# Fitting a minibinder to an acidic face of a carrier domain

How do you grip a protein surface whose greasy patch is small and surrounded by negative charge? Covering hydrophobic side chains is usually favorable, but covering the carboxylates beside them strips away their water, and a binder has to offer something in return. That was the problem posed by this target, a carrier domain-containing protein from Saccharothrix.

Target sequence: MSSAKAVVGSILTGEFRIRPEDMKPGATLADLNIDSLTVVELIEAVGQELGVRISEHEVTQWHTIPDLVATVEAKLAQRSAEPGR

The starting design was a 94-residue helical minibinder: SEEELEKIYEYARNLLKSVVIMVIAEDEEDFDGKKMLEHFREIREYGKENVSEKQRKKVRDYMNKVYEEMKKNKGKDFDFEKEMEKFRKEMLKN

Backbone model:
Amino acid sequence: MSSAKAVVGSILTGEFRIRPEDMKPGATLADLNIDSLTVVELIEAVGQELGVRISEHEVTQWHTIPDLVATVEAKLAQRSAEPGR
Amino acid sequence: SEEELEKIYEYARNLLKSVVIMVIAEDEEDFDGKKMLEHFREIREYGKENVSEKQRKKVRDYMNKVYEEMKKNKGKDFDFEKEMEKFRKEMLKN
């Protein structure tokens, strides 16, 4: 299973064309020129890839990439703990 | 030119629709994130084909401000056509 970190990184470098060398742990999404509207695009793309719903109240442009990954990991853990089968 | 302005306005209108949906639909349990993502991708494609990079940045900066303002009151008293008129006036001012 792909990790949340790997999926987030792939979407950032692929669809959003963020250079891997700019993706430092301390950099906020805003530091990467990701504005509030782009955050919504990003979390929707990530959510669709991983089958979880991420709200714009949970991730903002002032968060770092590790913050985003942690949010995604929490959503995946919730989904796995409550399978609807 | 008039043709360029009409394309900018179409791009802006579609972005503003996205802003409204994001602000209003967030509170709904059945929010369709897949449809929203498809909408964003269509807007991005339209902008790349029809609107210069410089103008796309201007429109997005404007709509970013609208999005932030609407989040403060969850879109209370928002008027779509009135906001589009404000946008058009701002574009003509510059």
């Amino acid at each position: 299973m792909s990790s949340a970190k790997a999926v987030v990184g792939s979407i950032l470098t692929g669809e959003f064309r963020i250079r891997p060398e700019d993706m430092k742990p301390g950099a906020t999404l805003a530091d990467l020129n990701i504005d509030s509207l782009t955050v919504v695009e990003l979390i929707e793309a990530v959510g669709q890839e991983l089958g979880v719903r991420i709200s714009e109240h949970e991730v903002t442009q002032w968060h770092t990439i590790p913050d985003l990954v942690a949010t995604v990991e929490a959503k995946l853990a919730q989904r796995s703990a409550e399978p609807g089968r | 030119s008039e043709e360029e302005l009409e394309k900018i306005y179409e791009y802006a209108r579609n972005l503003l629709k996205s802003v409204v949906i994001m602000v209003i639909a967030e509170d709904e349990e059945d929010f369709d994130g897949k449809k929203m993502l498809e909408h964003f991708r269509e807007i991005r494609e339209y902008g790349k084909e029809n609107v210069s990079e410089k103008q796309r940045k201007k429109v997005r900066d404007y709509m970013n401000k609208v999005y932030e303002e609407m989040k403060k009151n969850k879109g209370k008293d928002f008027d779509f056509e009135k906001e589009m008129e404000k946008f058009r006036k701002e574009m003509l001012k510059n």

Its first helix lay against the target's L37 and V40, its second ran past the target's E15, E41 and E44, and its third reached the target's D35 to T38 stretch and E56. In each trial, a script made one mutation in the template, meaning the best design so far. All structures and binding effects described here were computed, not measured.

## A binder loop and the target's glutamates

Trial 1 made D30→E, and the binder bearing it was predicted to stick about as well as the template. Neither the aspartate nor the longer glutamate made steady contact with the target from this loop position. The template kept D30.

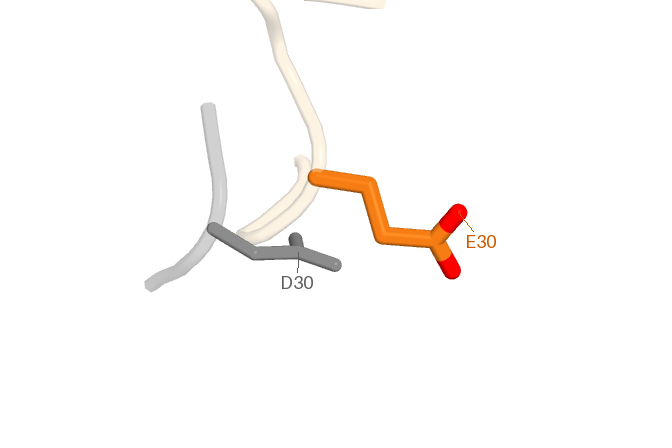
D30→E, with the old side chain gray and the new one orange; target residues, blue in these close-ups, are too distant to appear here. Only one of the repeated predictions is pictured each time, with dashes for its possible hydrogen bonds; the text counts only contacts that most of the models share.

In trial 2, the R44→A variant was predicted to bind worse. The arginine, on binder helix 2, had formed salt bridges with the target's E15 and E41. With alanine, the binder could not be placed reliably, plausibly because a methyl group offers those carboxylates neither reach nor charge.

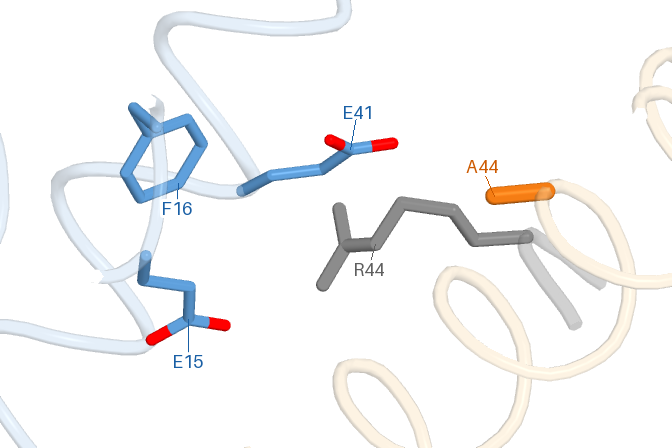
R44→A beside the target's E15, F16 and E41.

## Along helices 3 and 2

Trial 3 brought Y67→L, which I'd call neutral for predicted binding. On binder helix 3, tyrosine had rested against the target's S36, L37 and V40 and hydrogen-bonded to its E56. Leucine kept only the S36 and L37 contacts, suggesting that the ring and hydroxyl were dispensable.

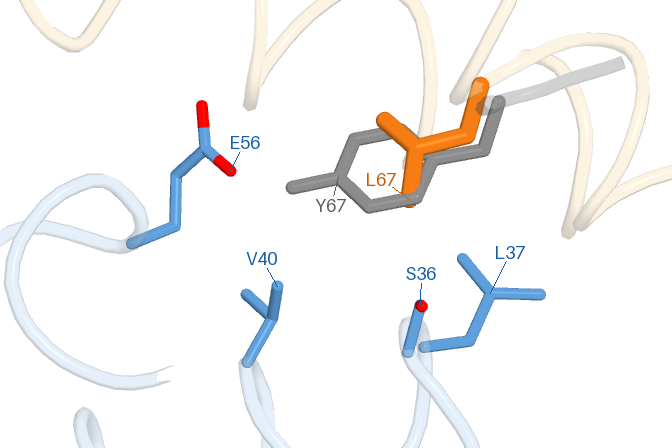
Y67→L with the target's S36, L37, V40 and E56.

With K71→M in trial 4, the modelled interaction kept the strength of the template's. One turn further along helix 3, lysine's salt bridge to the target's E56 gave way to methionine lying against E56 and H57, while binder Y67 lost touch with target V40. The new packing may have offset those losses.

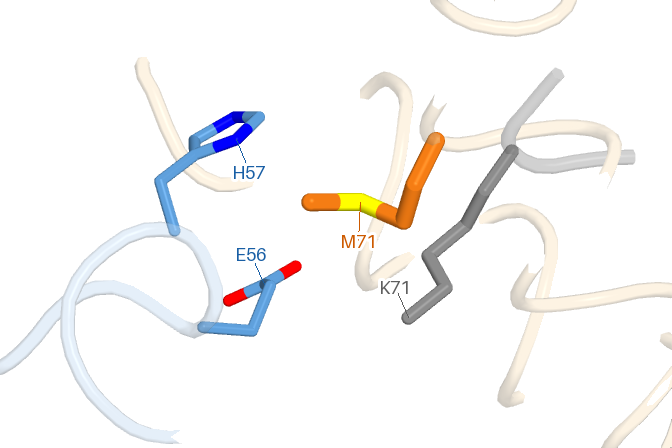
K71→M near the target's E56 and H57.

Trial 5, L37→Y on binder helix 2, appeared to leave predicted binding unchanged. Tyrosine covered the same target residues as leucine: E44, A45 and Q48. Elsewhere, binder E26 gained a hydrogen bond to the backbone of target E56, and binder R41 lost its salt bridge to target E15. None of these neutral mutations was kept.

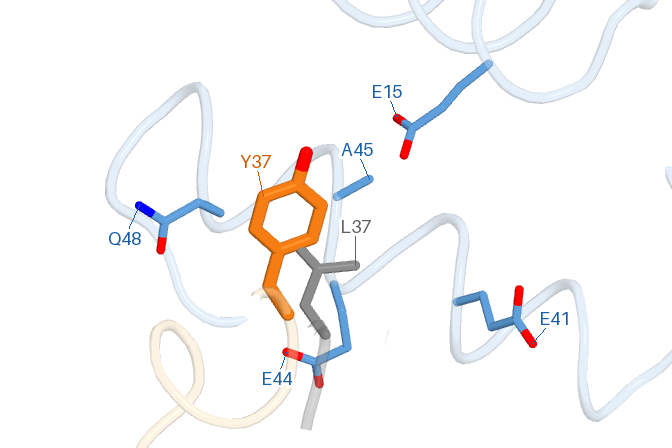
Binder L37→Y with the target's E15, E41, E44, A45 and Q48.

In trial 6, the binder bearing R60→E was expected to stick less well than the template. From helix 3, arginine had hydrogen-bonded to the target's T38 and paired with its E41. The variant had no dependable binding geometry, but repulsion between the new glutamate and the target's acids is a reasonable explanation.

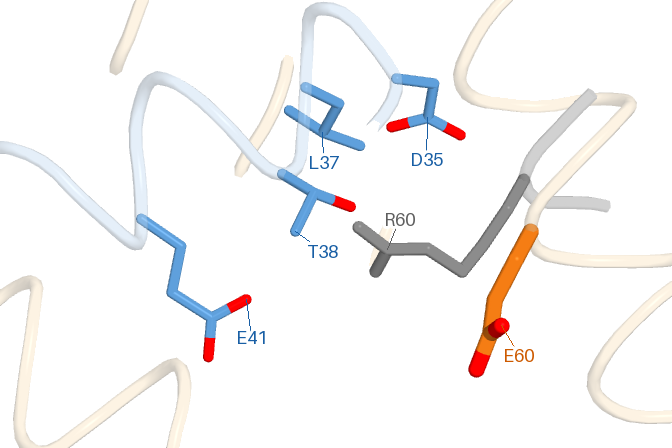
R60→E among the target's D35, L37, T38 and E41.

## Around the target's V40, E41 and E44

The F31→R variant of trial 7 was predicted to bind better. Phenylalanine, in the binder loop before helix 2, had only grazed the target's E44 and R53. Arginine made salt bridges with the target's E44 and E56 and lay against its R53, despite their like charges. The binder's E26, Y67 and K71 all lost contacts with target E56, so the new charge pairing apparently outweighed several costs. R31 joined the template.

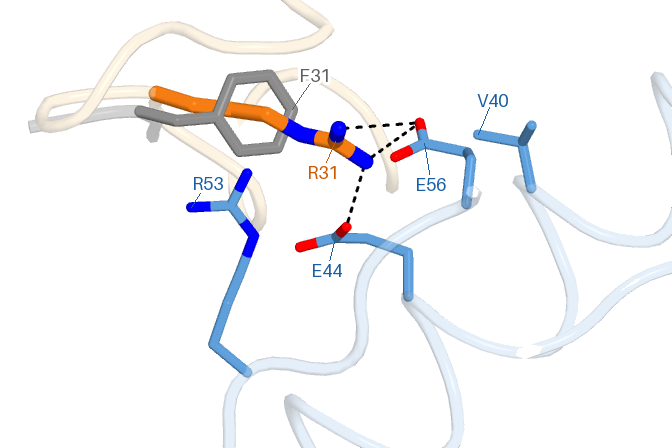
F31→R with the target's V40, E44, R53 and E56.

Trial 8 made M36→F, and I'd call it a loser for predicted binding. On helix 2, methionine had just brushed the target's V40, whereas phenylalanine pressed against both V40 and E44. However, binder F40 lost contact with target V40, and binder R60 lost its salt bridge to target E41. The rigid ring may have won its contacts by displacing more useful ones.

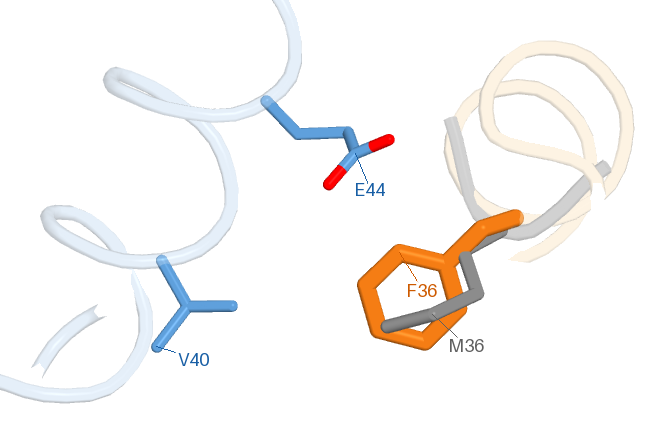
M36→F beside the target's V40 and E44.

With R60→F in trial 9, the computed interaction lost strength against the template. Phenylalanine leaned on the target's D35 and L37 but gave up arginine's bonds to its T38 and E41, and contacts gained elsewhere did not make up the difference. Taken with R60→E, this suggested that the position needed a positive hydrogen-bond donor.

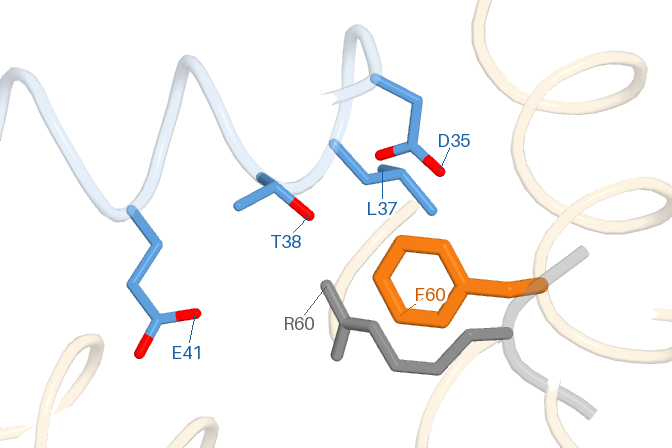
R60→F among the target's D35, L37, T38 and E41.

## Helix 1 and the start of helix 2

Trial 10, M22→Y, seemed to have no real effect on modelled binding. On helix 1, methionine had touched the target's L37 and V40. Tyrosine kept V40 and exchanged L37 for contact and a hydrogen bond with target E56, while binder E26 stopped resting against target H57. It looked like an even trade, and M22 stayed.

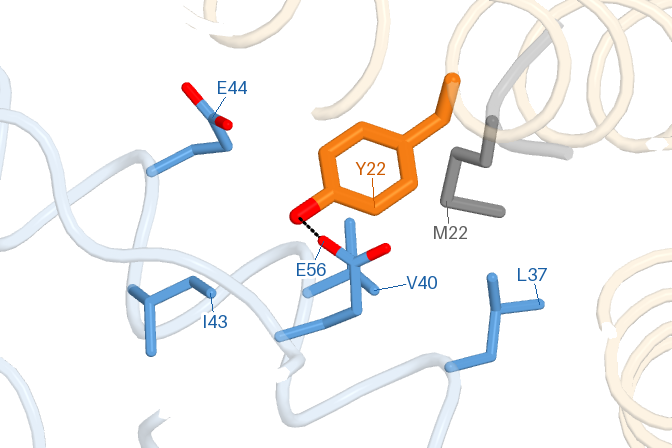
M22→Y with the target's L37, V40, I43, E44 and E56.

In trial 11, the binder carrying D27→I was predicted to hold the target less well than the template. Aspartate, at the end of helix 1, had hydrogen-bonded to the target's H57. Isoleucine found no steady partner, and binder E26 again lost its packing against H57. Since that loss had been tolerated with M22→Y, the missing hydrogen bond or an exposed greasy side chain seemed the likelier cost.

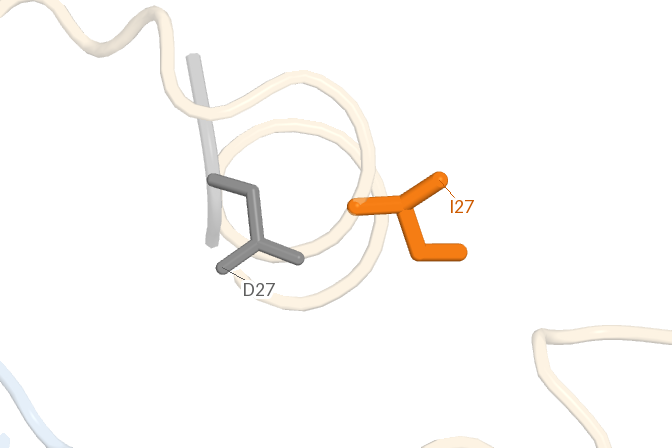
D27→I, with the old binder laid onto the new pose and no target residue near enough to draw.

The G33→L variant of trial 12 was predicted to bind far worse. Glycine, early in helix 2, had sat just within reach of the target's E44 and Q48, and the leucine version yielded no trustworthy complex. Glycine's lack of a side chain probably let the two proteins approach closely. A residue with little contact does not necessarily have room to grow.

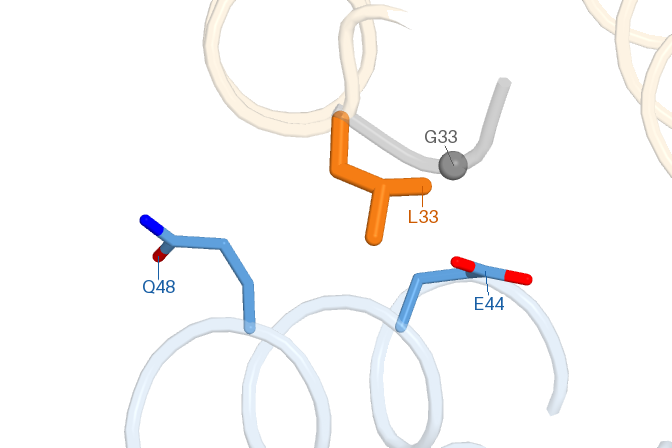
G33→L facing the target's E44 and Q48.

## The target's D35 to L37 and E15 to R17 stretches

Trial 13 made N64→L, which I'd count as a loss for predicted binding. On helix 3, asparagine had touched the target's D35 and hydrogen-bonded to the backbone of its S36 and L37. Leucine lay against S36 and L37 without those bonds, and several contacts shifted elsewhere. Backbone NH groups at the start of a helix, as here in the target, lack their usual partners, so an amide likely suited them better than a hydrocarbon.

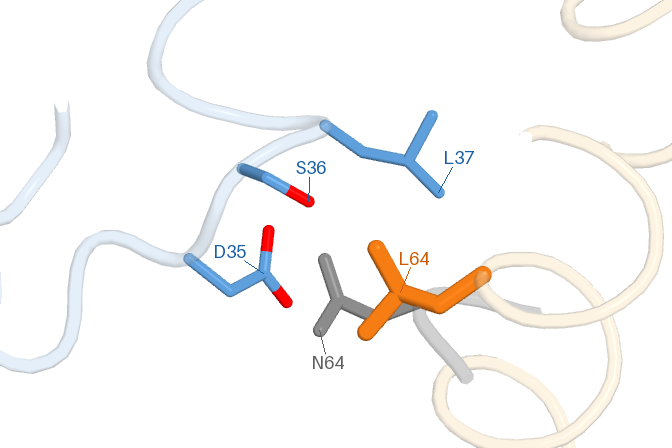
N64→L beside the target's D35, S36 and L37.

With K48→W in trial 14, the modelled interaction gained strength over the template. Lysine, far along helix 2, had made no lasting contact, whereas tryptophan settled against the target's F16 and R17. Nearby, binder R44 gained contact with target F16 and a hydrogen bond to the backbone of target E15. Some contacts lapsed, including the bridge from binder R31 to target E56. A broad indole suits both aromatic and arginine neighbors, which may explain the net gain. W48 was carried forward.

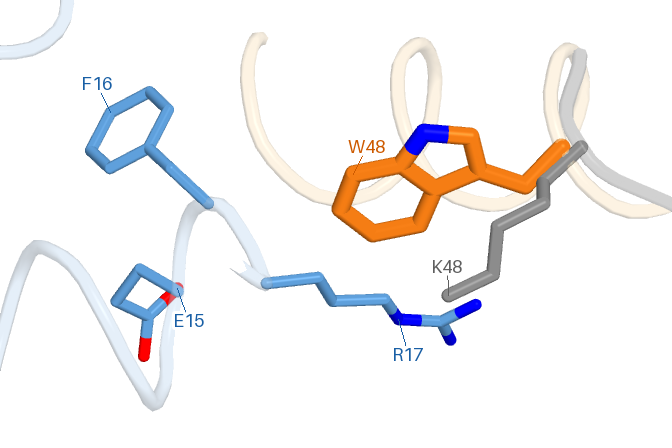
K48→W with the target's E15, F16 and R17, the old binder laid onto the new pose.

Trial 15, R44→V, appeared to impair predicted binding severely. By then this arginine was bridging the target's E15 and E41, bonding to the E15 backbone and touching F16. Short, uncharged valine could not supply those polar interactions, and the binder's placement became uncertain, as it had with alanine.

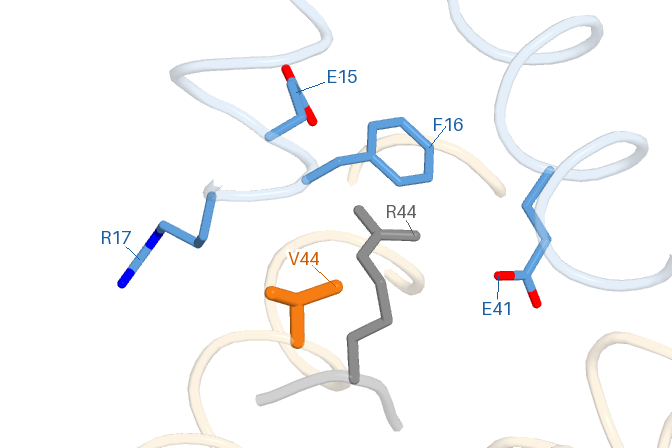
R44→V with the target's E15, F16, R17 and E41.

Trial 16 repeated N64→L on the template containing W48, and this binder was predicted to stick far worse. Here asparagine's only steady contact had been with target L37, and the leucine variant could not be positioned with confidence. That contact alone does not explain so large a drop.

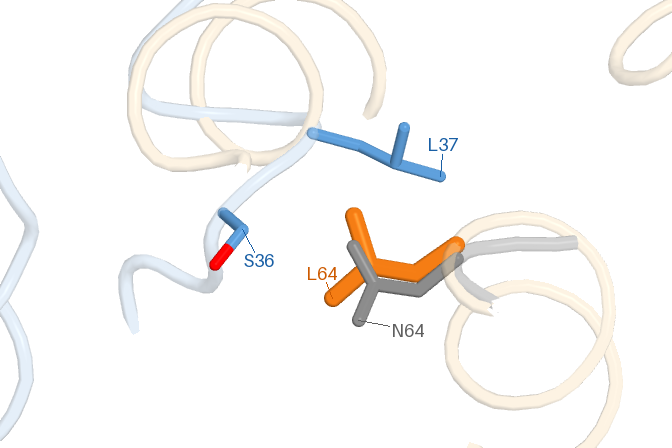
N64→L near the target's S36 and L37, with the variant laid onto the earlier design's pose.

In trial 17, the N64→Q variant was predicted to bind better. Glutamine retained the contact with target L37, added one with D35 and hydrogen-bonded to S36. It carries the same amide as asparagine on a longer arm, so, given both leucine results, the benefit probably came from polarity with extra reach. Q64 entered the template.

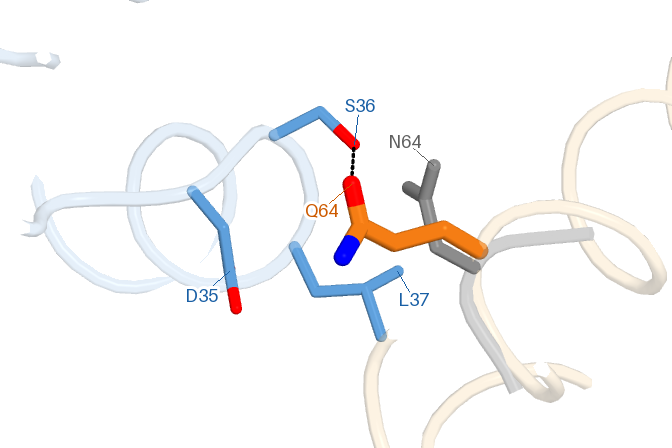
N64→Q beside the target's D35, S36 and L37.

## The middle of helix 2

Trial 18 made F40→M, and I'd call it a heavy loser for computed binding. Both side chains lay against the target's E41, but the binder's loop lost its hold: the E28 backbone no longer bonded to target R53, and R31 no longer paired with target E44. The ring may have braced the interface in a way that flexible methionine could not.

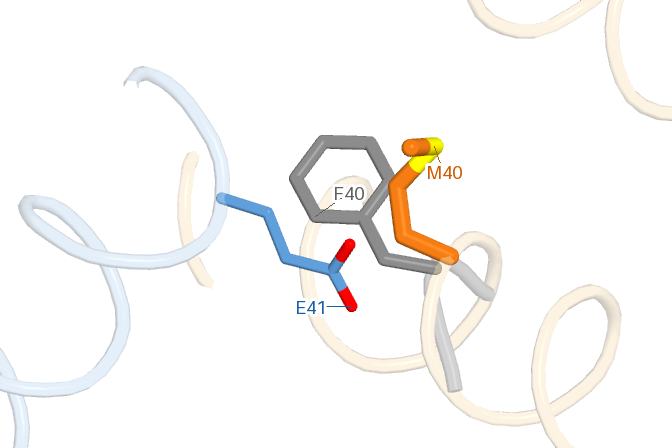
F40→M next to the target's E41.

With binder L37→V in trial 19, the predicted interaction grew stronger than the template's. Valine met the same target residues as leucine: E44, A45 and Q48. The gains were nearby, where the binder's K34 backbone bonded to target Q48, its F40 reached target E44 and its R41 rested against target E15. A shorter side chain may have let helix 2 seat more closely, although the neutral tyrosine result on an earlier template argues against a simple size rule. V37 was kept.

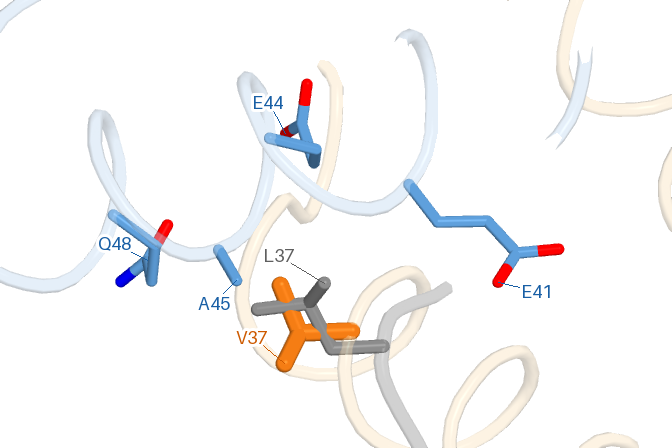
Binder L37→V with the target's E41, E44, A45 and Q48.

## The whole interface

The best design combined F31→R, L37→V, K48→W and N64→Q. It was predicted to bind far better than the starting design, and its interface was modelled with confidence.

Final sequence: SEEELEKIYEYARNLLKSVVIMVIAEDEEDRDGKKMVEHFREIREYGWENVSEKQRKKVRDYMQKVYEEMKKNKGKDFDFEKEMEKFRKEMLKN

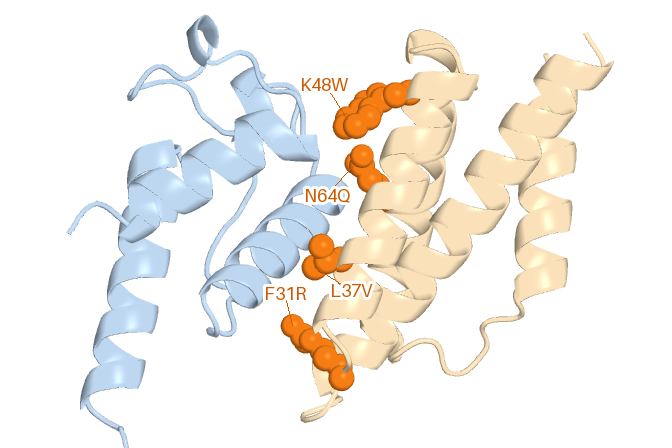
The final complex, with the target pale blue, the binder pale orange and the side chains that differ from the start shown as orange spheres.

The predictions favored a binder that met this target's acids with arginines: R31 for target E44, R44 for target E15 and E41, and R60 for target D35 and E41. They also favored an aromatic ring at binder position 40, tryptophan at 48 against the target's F16 and R17, compact valine at 37, and an amide at 64, preferably glutamine. Binder positions 22, 30, 67 and 71 each tolerated the one alternative tried.

The changes to avoid in the binder, according to the predictions, were removing the positive charge at 44 or 60, adding bulk at 33 or 36, trading the ring at 40 for methionine, and putting hydrocarbon in place of polar groups at 27 or 64. Overall, they favored a closely seated helix 2, with long charged and polar side chains reaching the target's acids and an aromatic contact at the rim.